# Design review: a minibinder against a Listeria Rrf2 family regulator

The target was an Rrf2 family transcriptional regulator from Listeria.

Target sequence: MRLTRSLEQAVCIITLLSTQDSSAPLASDVISERLQVSSSYLKKIMRKLVVKEIIRSVSGNNGGFSLAKSPKKISLLEIVEAVESDLSSYPDTGLIKTVFGDIRKNVASKGERKVTETFQKADAAWKEVLKNHTVADLLLETLGQEELPFKNWNESRPELNF

Starting binder sequence: MSKKEIEKLQKRFERTIEKMKKALAKGDVESKGHEKEIKKLRKELKKVKDPEAILDLNFLSQVLSYLLMEMKARQ

Predicted starting complex, target first:
Amino acid sequence: MRLTRSLEQAVCIITLLSTQDSSAPLASDVISERLQVSSSYLKKIMRKLVVKEIIRSVSGNNGGFSLAKSPKKISLLEIVEAVESDLSSYPDTGLIKTVFGDIRKNVASKGERKVTETFQKADAAWKEVLKNHTVADLLLETLGQEELPFKNWNESRPELNF
Amino acid sequence: MSKKEIEKLQKRFERTIEKMKKALAKGDVESKGHEKEIKKLRKELKKVKDPEAILDLNFLSQVLSYLLMEMKARQ
């Protein structure tokens, strides 16, 4: 398993969309500017989120992106599964069978399964945590009693402190 | 705004979404009446203080914007 920068970027994208003023979709160039990534790189991430129906593409002159479902219905696991390819932690290449198979083949196979099953249980446990944590939960926990910063991000420039 | 008032507002958003979906399905792309209702709904949304309710209602409002853009594109 290898979580990448795409996950952090996807969380930021979905957070921007969750707090976007409802007057307009959020333009892709505004998203790419705030993420400080190229438009072609952003398109790869956005495509994965669209395919999984987490976000939707809105065509036209005032187009862009918006959420496809409520922040209460978007789990962190769903985001991880959309942007990451392989979530299994144990890299089972059959090496245990290769190293020990000529001496004790049945024992080597049993050992390989035991290791794999143990890591699969660990994988299931962390997936369960992420499955039960939504974008809405994240936003509400982060803000506590602060007001949600709803704005039209299309009209905002990133603030820079000098 | 009370929990009951928030639930009533949410149902108004949902009914407006369904009305616009049905209109689009029939090829009815008249948007001005829907725009008036959307403005009223958004004015009420500004009165909501519960953060969880605001997230839900803002999403429904984004759906209304999407449907309005669909109607205008088909005019």

Every structure and effect reported here came from a computational prediction of the interface, not from measurement.

## 1. S61P and M69E

Both mutations fell in binder helix 3, where S61 had hydrogen-bonded to target S22 and M69 had rested against target P25, V58 and N62. In terms of predicted binding, the pair was a step backward from the starting design. The mutant could not be placed reliably on the target. Proline may have distorted the helix, or glutamate may have suited the largely nonpolar patch poorly.

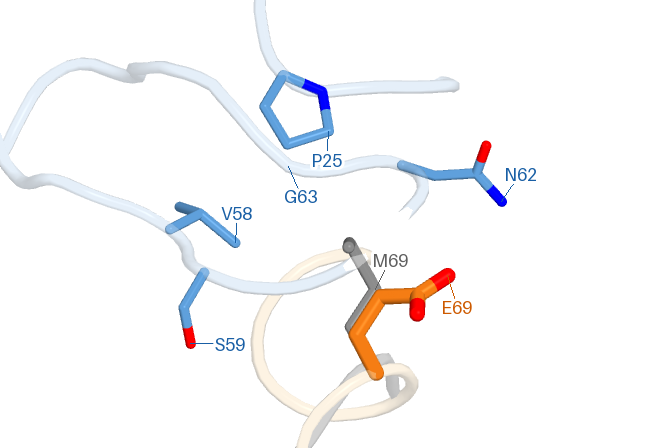
M69E overlaid on the earlier pose, with the old side chain gray, the new one orange and target residues, including P25, V58 and N62, blue. Only one of the repeated predictions is pictured each time, with dashes for its possible hydrogen bonds; the text goes by what most predictions agree on, which may be fewer bonds.

## 2. I54L and S61Y

Binder I54, early in helix 3, had touched target L148 and F150, while S61 had bonded to target S22. When I54L and S61Y were introduced, the modelled complex was about as tight as before, and neither was kept. L54 retained only target F150, and Y61 grazed target S22 and S23. Binder R42, in helix 2, exchanged its contacts with target S22 for a salt bridge to D21, so gains may have offset losses.

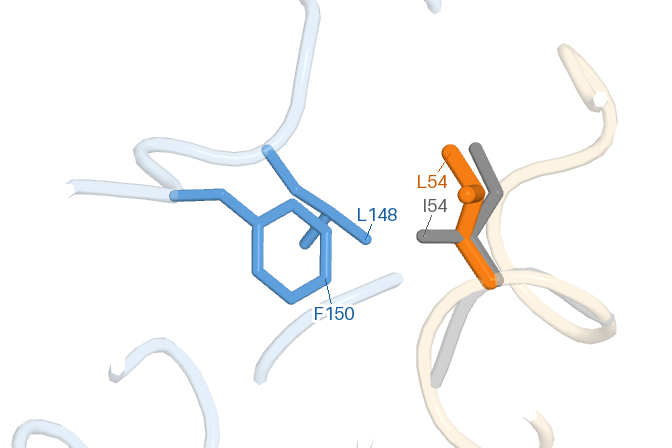
I54L beside target L148 and F150.

## 3. L55F

Binder L55 had sat in a hydrophobic cluster formed by target A136, L139, L140 and F150. Adding L55F was expected to make binding far weaker, and leucine stayed. No dependable arrangement of the complex emerged. Since phenylalanine is also hydrophobic, the likely problem was shape, with a rigid ring too bulky for the space leucine filled.

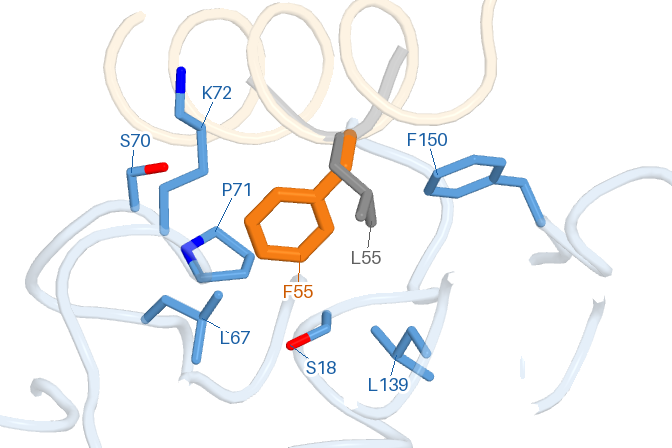
L55F overlaid on the earlier pose, near target P71, L139 and F150.

## 4. I54F

This mutation put a ring where binder I54 had met target L148 and F150. For predicted binding, I54F was neither a gain nor a loss against the starting design, which was retained. F54 touched only target F150, and binder R42 lost its packing against target S22. Position 54 seemed to accommodate bulk more easily than position 55, without profiting from it.

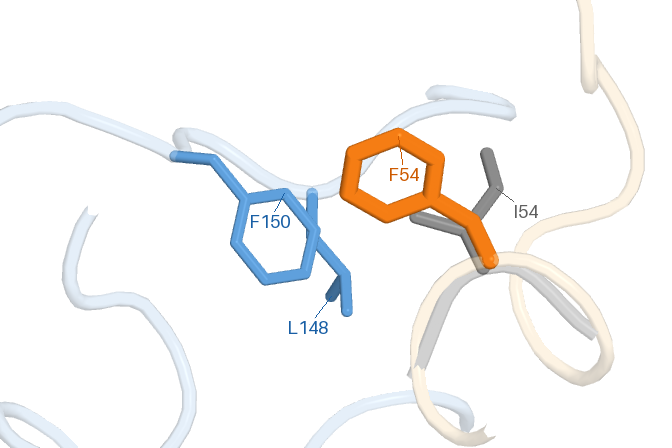
I54F beside target L148 and F150.

## 5. F59Y and S61G

Midway along helix 3, binder F59 had lain across target L67, A68, K69 and S70, and S61 had bonded to target S22. With F59Y and S61G introduced, the predicted complex was tighter, and this became the best design so far.

Y59 kept the ring contacts and added a hydrogen bond to the backbone of target A68, while G61 hardly met S22. Binder N58 and Q62 gained bonds to the target backbone at S22 and L67, respectively. The new hydroxyl plausibly satisfied an exposed backbone group, and glycine may have let the helix settle closer, but their contributions were not separated.

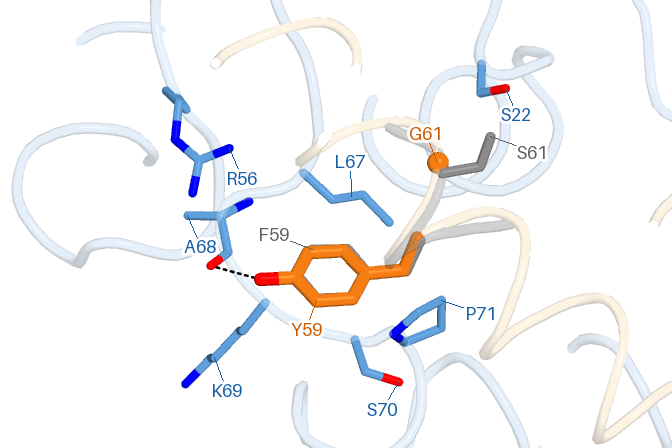
F59Y and S61G with target S22 and the stretch from L67 to P71.

## 6. Y59R and Y66A

Binder Y59 had covered target L67 through S70, and Y66, farther along the helix, had leaned on target R56 and V58. Adding Y59R and Y66A was predicted to weaken binding greatly, so both tyrosines stayed. The mutant had no trustworthy placement. Arginine near target K69 and K72 could have been repelled, although the removal of two rings at once left the cause open.

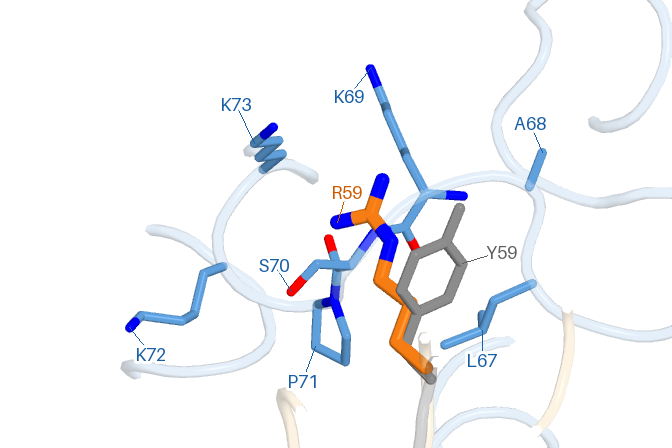
Y59R overlaid on the earlier pose, beside target L67 through K73.

## 7. E52K and G61D

Near the start of helix 3, binder E52 had touched target L140 and formed a salt bridge with K72; G61 had only brushed target S22. In computed binding, E52K with G61D was a step backward from the best design so far and was dropped.

K52 still touched target L140 but lost K72. D61 hydrogen-bonded to target S22, yet binder R42 and N58 lost their bonds to that residue's backbone, and N58 also lost one to target S18. Either the charge reversal or the disturbed bonding could have been responsible.

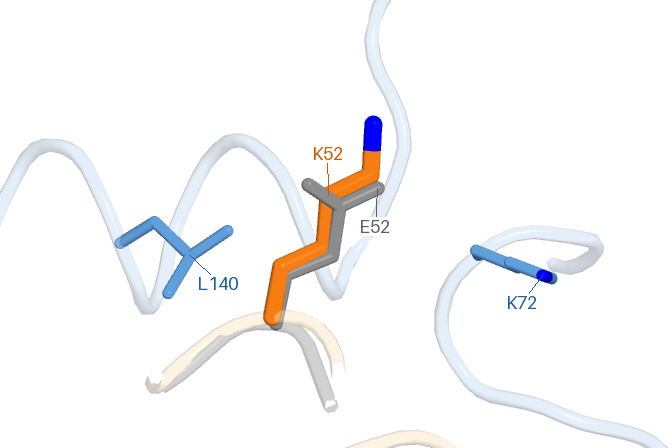
E52K with target K72 and L140.

## 8. D56E

Binder D56, a helical turn beyond E52, had also formed a salt bridge with target K72. When D56E was introduced, the modelled complex was tighter, and the mutation was carried forward. E56 hydrogen-bonded to target S70 in place of that bridge, and binder Y59 gained contact with target P71. With the charge unchanged, the benefit probably came from glutamate's longer reach.

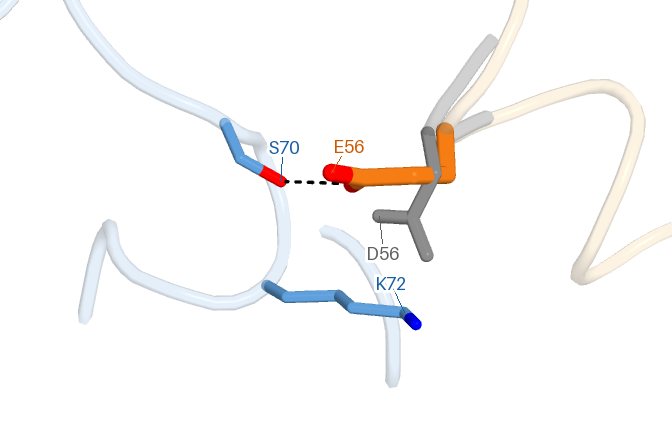
D56E with target S70 and K72.

## 9. E56S

This mutation shortened binder E56, which had bonded to target S70. Adding E56S was expected to make binding weaker, and glutamate was retained. S56 lost the bond and made only glancing contact with target K72. Serine can form hydrogen bonds, but it was probably too short here, and it offered no negative charge to the nearby lysine.

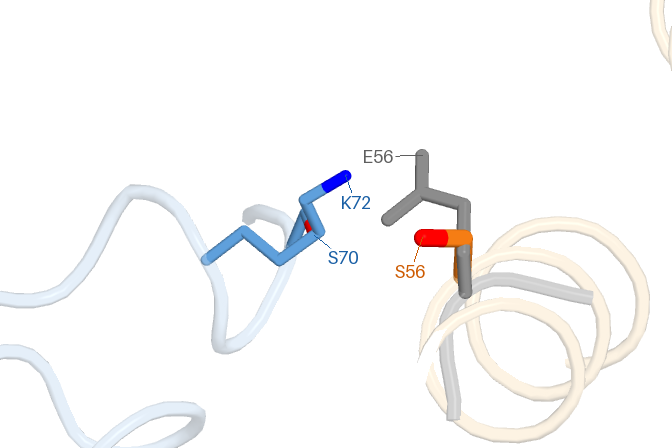
E56S with target S70 and K72.

## 10. L55R and Y59A

In the best design so far, binder L55 had nestled among target P71, A136, L139, L148 and F150, and Y59 had touched target L67, K69, S70 and P71. For predicted binding, L55R with Y59A was a large step backward and was discarded. No reliable complex was available to inspect. Placing a charge in a hydrophobic pocket and removing a broad ring were both plausible causes.

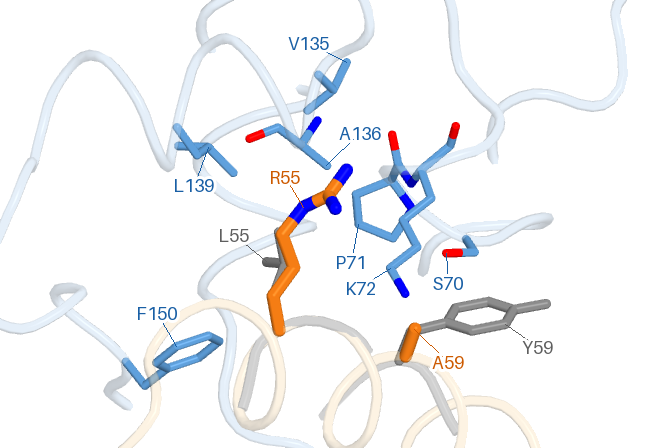
L55R and Y59A overlaid on the earlier pose, near target P71, A136, L139 and F150.

## 11. P51L and G61Q

Binder P51, at the head of helix 3, had scarcely reached target L140 and L148, and G61 had skimmed target S22. With P51L and G61Q introduced, the predicted complex was weaker, so neither was adopted.

L51 pressed against target L140, L143, L148 and F150, while Q61 made little contact. Binder R42 shifted to target D21, and bonds to the target backbone were lost from R42 and N58 to S22 and from Q62 to Q20. These losses may have outweighed the added hydrophobic contact.

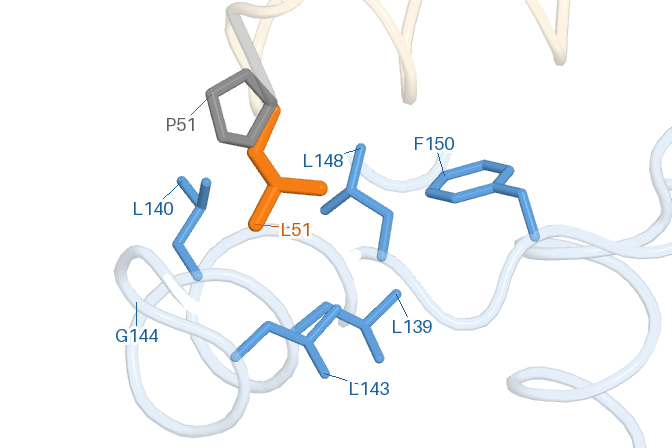
P51L among target L140, L143, L148 and F150.

## 12. I54A

Binder I54 was by now resting on target F150 alone. Adding I54A was predicted to tighten binding, and the mutant became the best design so far. A54 still touched target F150, binder P51 settled against target L140, and binder K49, in the preceding loop, formed a salt bridge with target E147. Because leucine and phenylalanine had brought no gain, a smaller side chain may have let this end of the helix fit more closely.

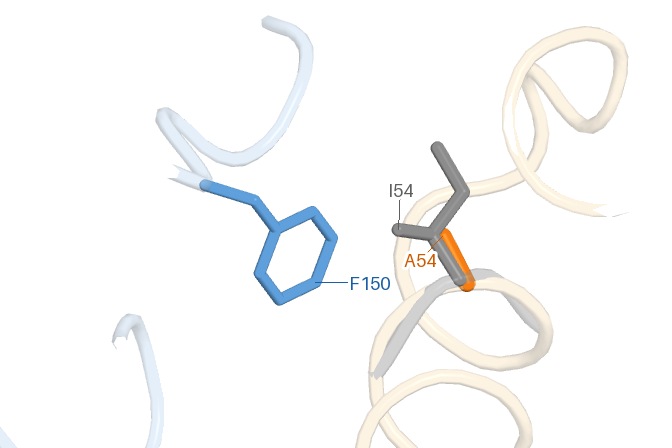
I54A beside target F150.

## 13. Y66S

The ring of binder Y66 had lain against target R56 and V58. In modelled binding, Y66S was neither a gain nor a loss, and tyrosine was kept. The serine hydrogen-bonded to target R56, while binder Q62 lost its packing against target S22 and its bond to L67. The ring appeared dispensable, perhaps because the new polar contact compensated.

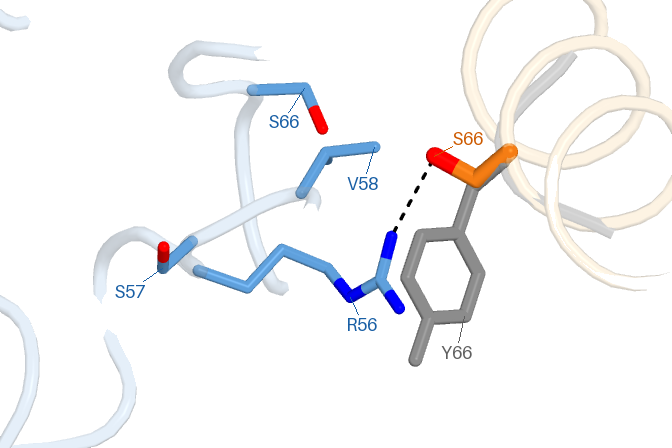
Binder Y66S near target R56, S57, V58 and S66.

## 14. N58H and Y66F

Binder N58 had bonded to the target backbone at S18, Q20 and S22 and touched F150; Y66 had contacted target R56 and V58. When N58H and Y66F were introduced, the computed complex was weaker, and both were set aside.

F66 preserved the ring contacts, whereas H58 kept only target F150. Binder P51 and Y59 also lost packing against target L140 and A68, respectively. Histidine's failure to reproduce the amide's backbone bonds was the likelier cause, though N58H was not tested alone.

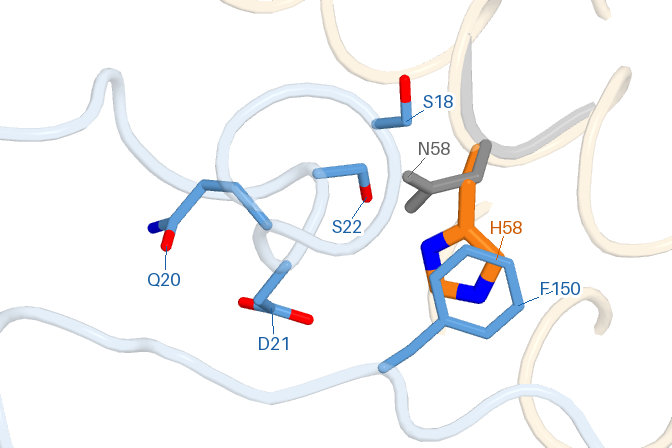
N58H with target S18, Q20, S22 and F150.

## 15. Y59L and M69F

Binder Y59 had spanned target L67 through P71 and bonded to A68, while M69 had touched target P25, V58 and N62. Adding Y59L and M69F was expected to make binding much weaker, and neither was kept. The binder's position was too uncertain to assign contacts. Leucine lacked tyrosine's flat face and hydroxyl, and phenylalanine lacked methionine's flexibility, so either could have spoiled the fit.

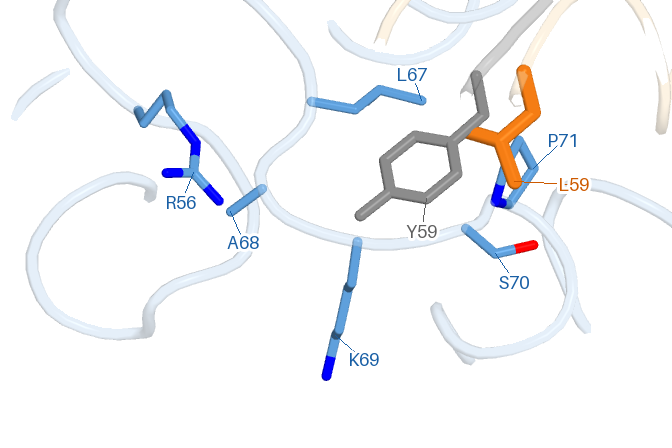
Y59L overlaid on the earlier pose, near target R56 and L67 through P71.

## 16. P51M and S65N

Binder P51 had rested on target L140 and L148, and S65, later in helix 3, had bonded to the backbone of target S22. In terms of predicted binding, P51M with S65N improved on the best design so far, and both were carried forward.

M51 kept proline's contacts, added target P149 and bonded through its backbone to target Q145. N65 lay against target S23 instead of bonding to S22. Binder Q62 gained contact with target S66, while binder R42 lost its backbone bond to target S22 and binder K49 its bridge to target E147. Replacing proline frees a backbone NH and may have eased the fit, but neither mutation could be credited alone.

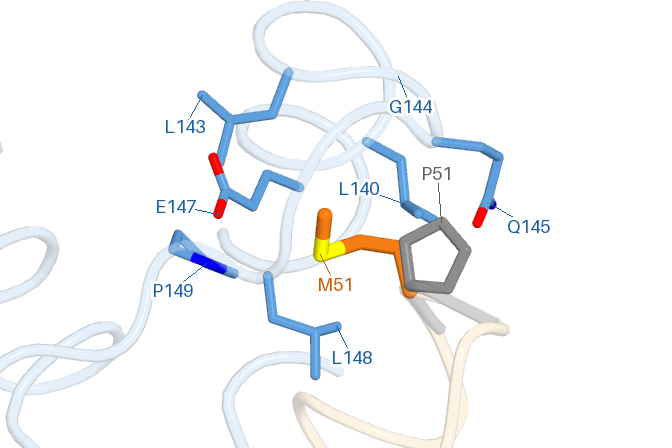
P51M with target L140, Q145, L148 and P149.

## 17. K49H

Binder K49, in the loop before helix 3, had been left with only marginal contact to target Q145 and L148. When K49H was introduced, predicted binding was essentially unchanged, and lysine stayed. H49 merely brushed target Q145, suggesting that this position contributed little in this design.

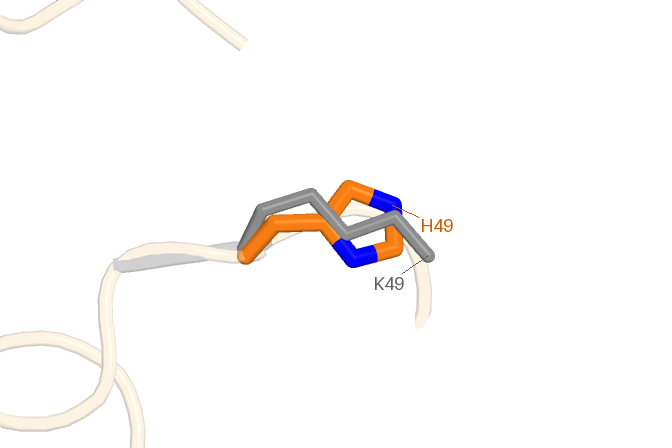
K49H, with no target residue close enough to be drawn.

## The best design and what the predictions favored

Mutant 16 was the best overall, carrying P51M, I54A, D56E, F59Y, S61G and S65N. It was predicted to bind far better than the starting design, with a confidently modelled interface.

Final binder sequence: MSKKEIEKLQKRFERTIEKMKKALAKGDVESKGHEKEIKKLRKELKKVKDMEAALELNYLGQVLNYLLMEMKARQ

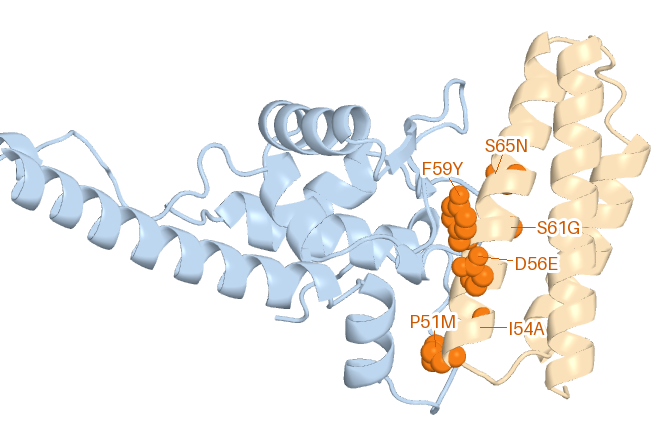
The final complex, with the target pale blue, the binder pale orange and the side chains that differ from the start as orange spheres.

The predictions favored an interface carried by binder helix 3, with leucine at 55 in the pocket of target A136, L139 and F150, and tyrosine at 59 along target L67 through P71. The amides of binder N58 and Q62 bonded to the target backbone between L17 and S22, although Q62 was never varied. Single mutations supported a small alanine at 54 and a glutamate at 56 long enough to reach target S70. Binder M51, Y59, G61 and N65 were favored only as members of pairs, while positions 49 and 66 each tolerated a substitution.

The clearest things to avoid were phenylalanine at 55 and serine at 56. Paired mutations also argued, less directly, against positive charge at 52, 55 or 59, proline at 61, loss of the ring at 59, and replacement of N58 or M69. Overall, the predictions favored side chains that fitted the hydrophobic patches while preserving the hydrogen bonds from binder N58 to the target backbone.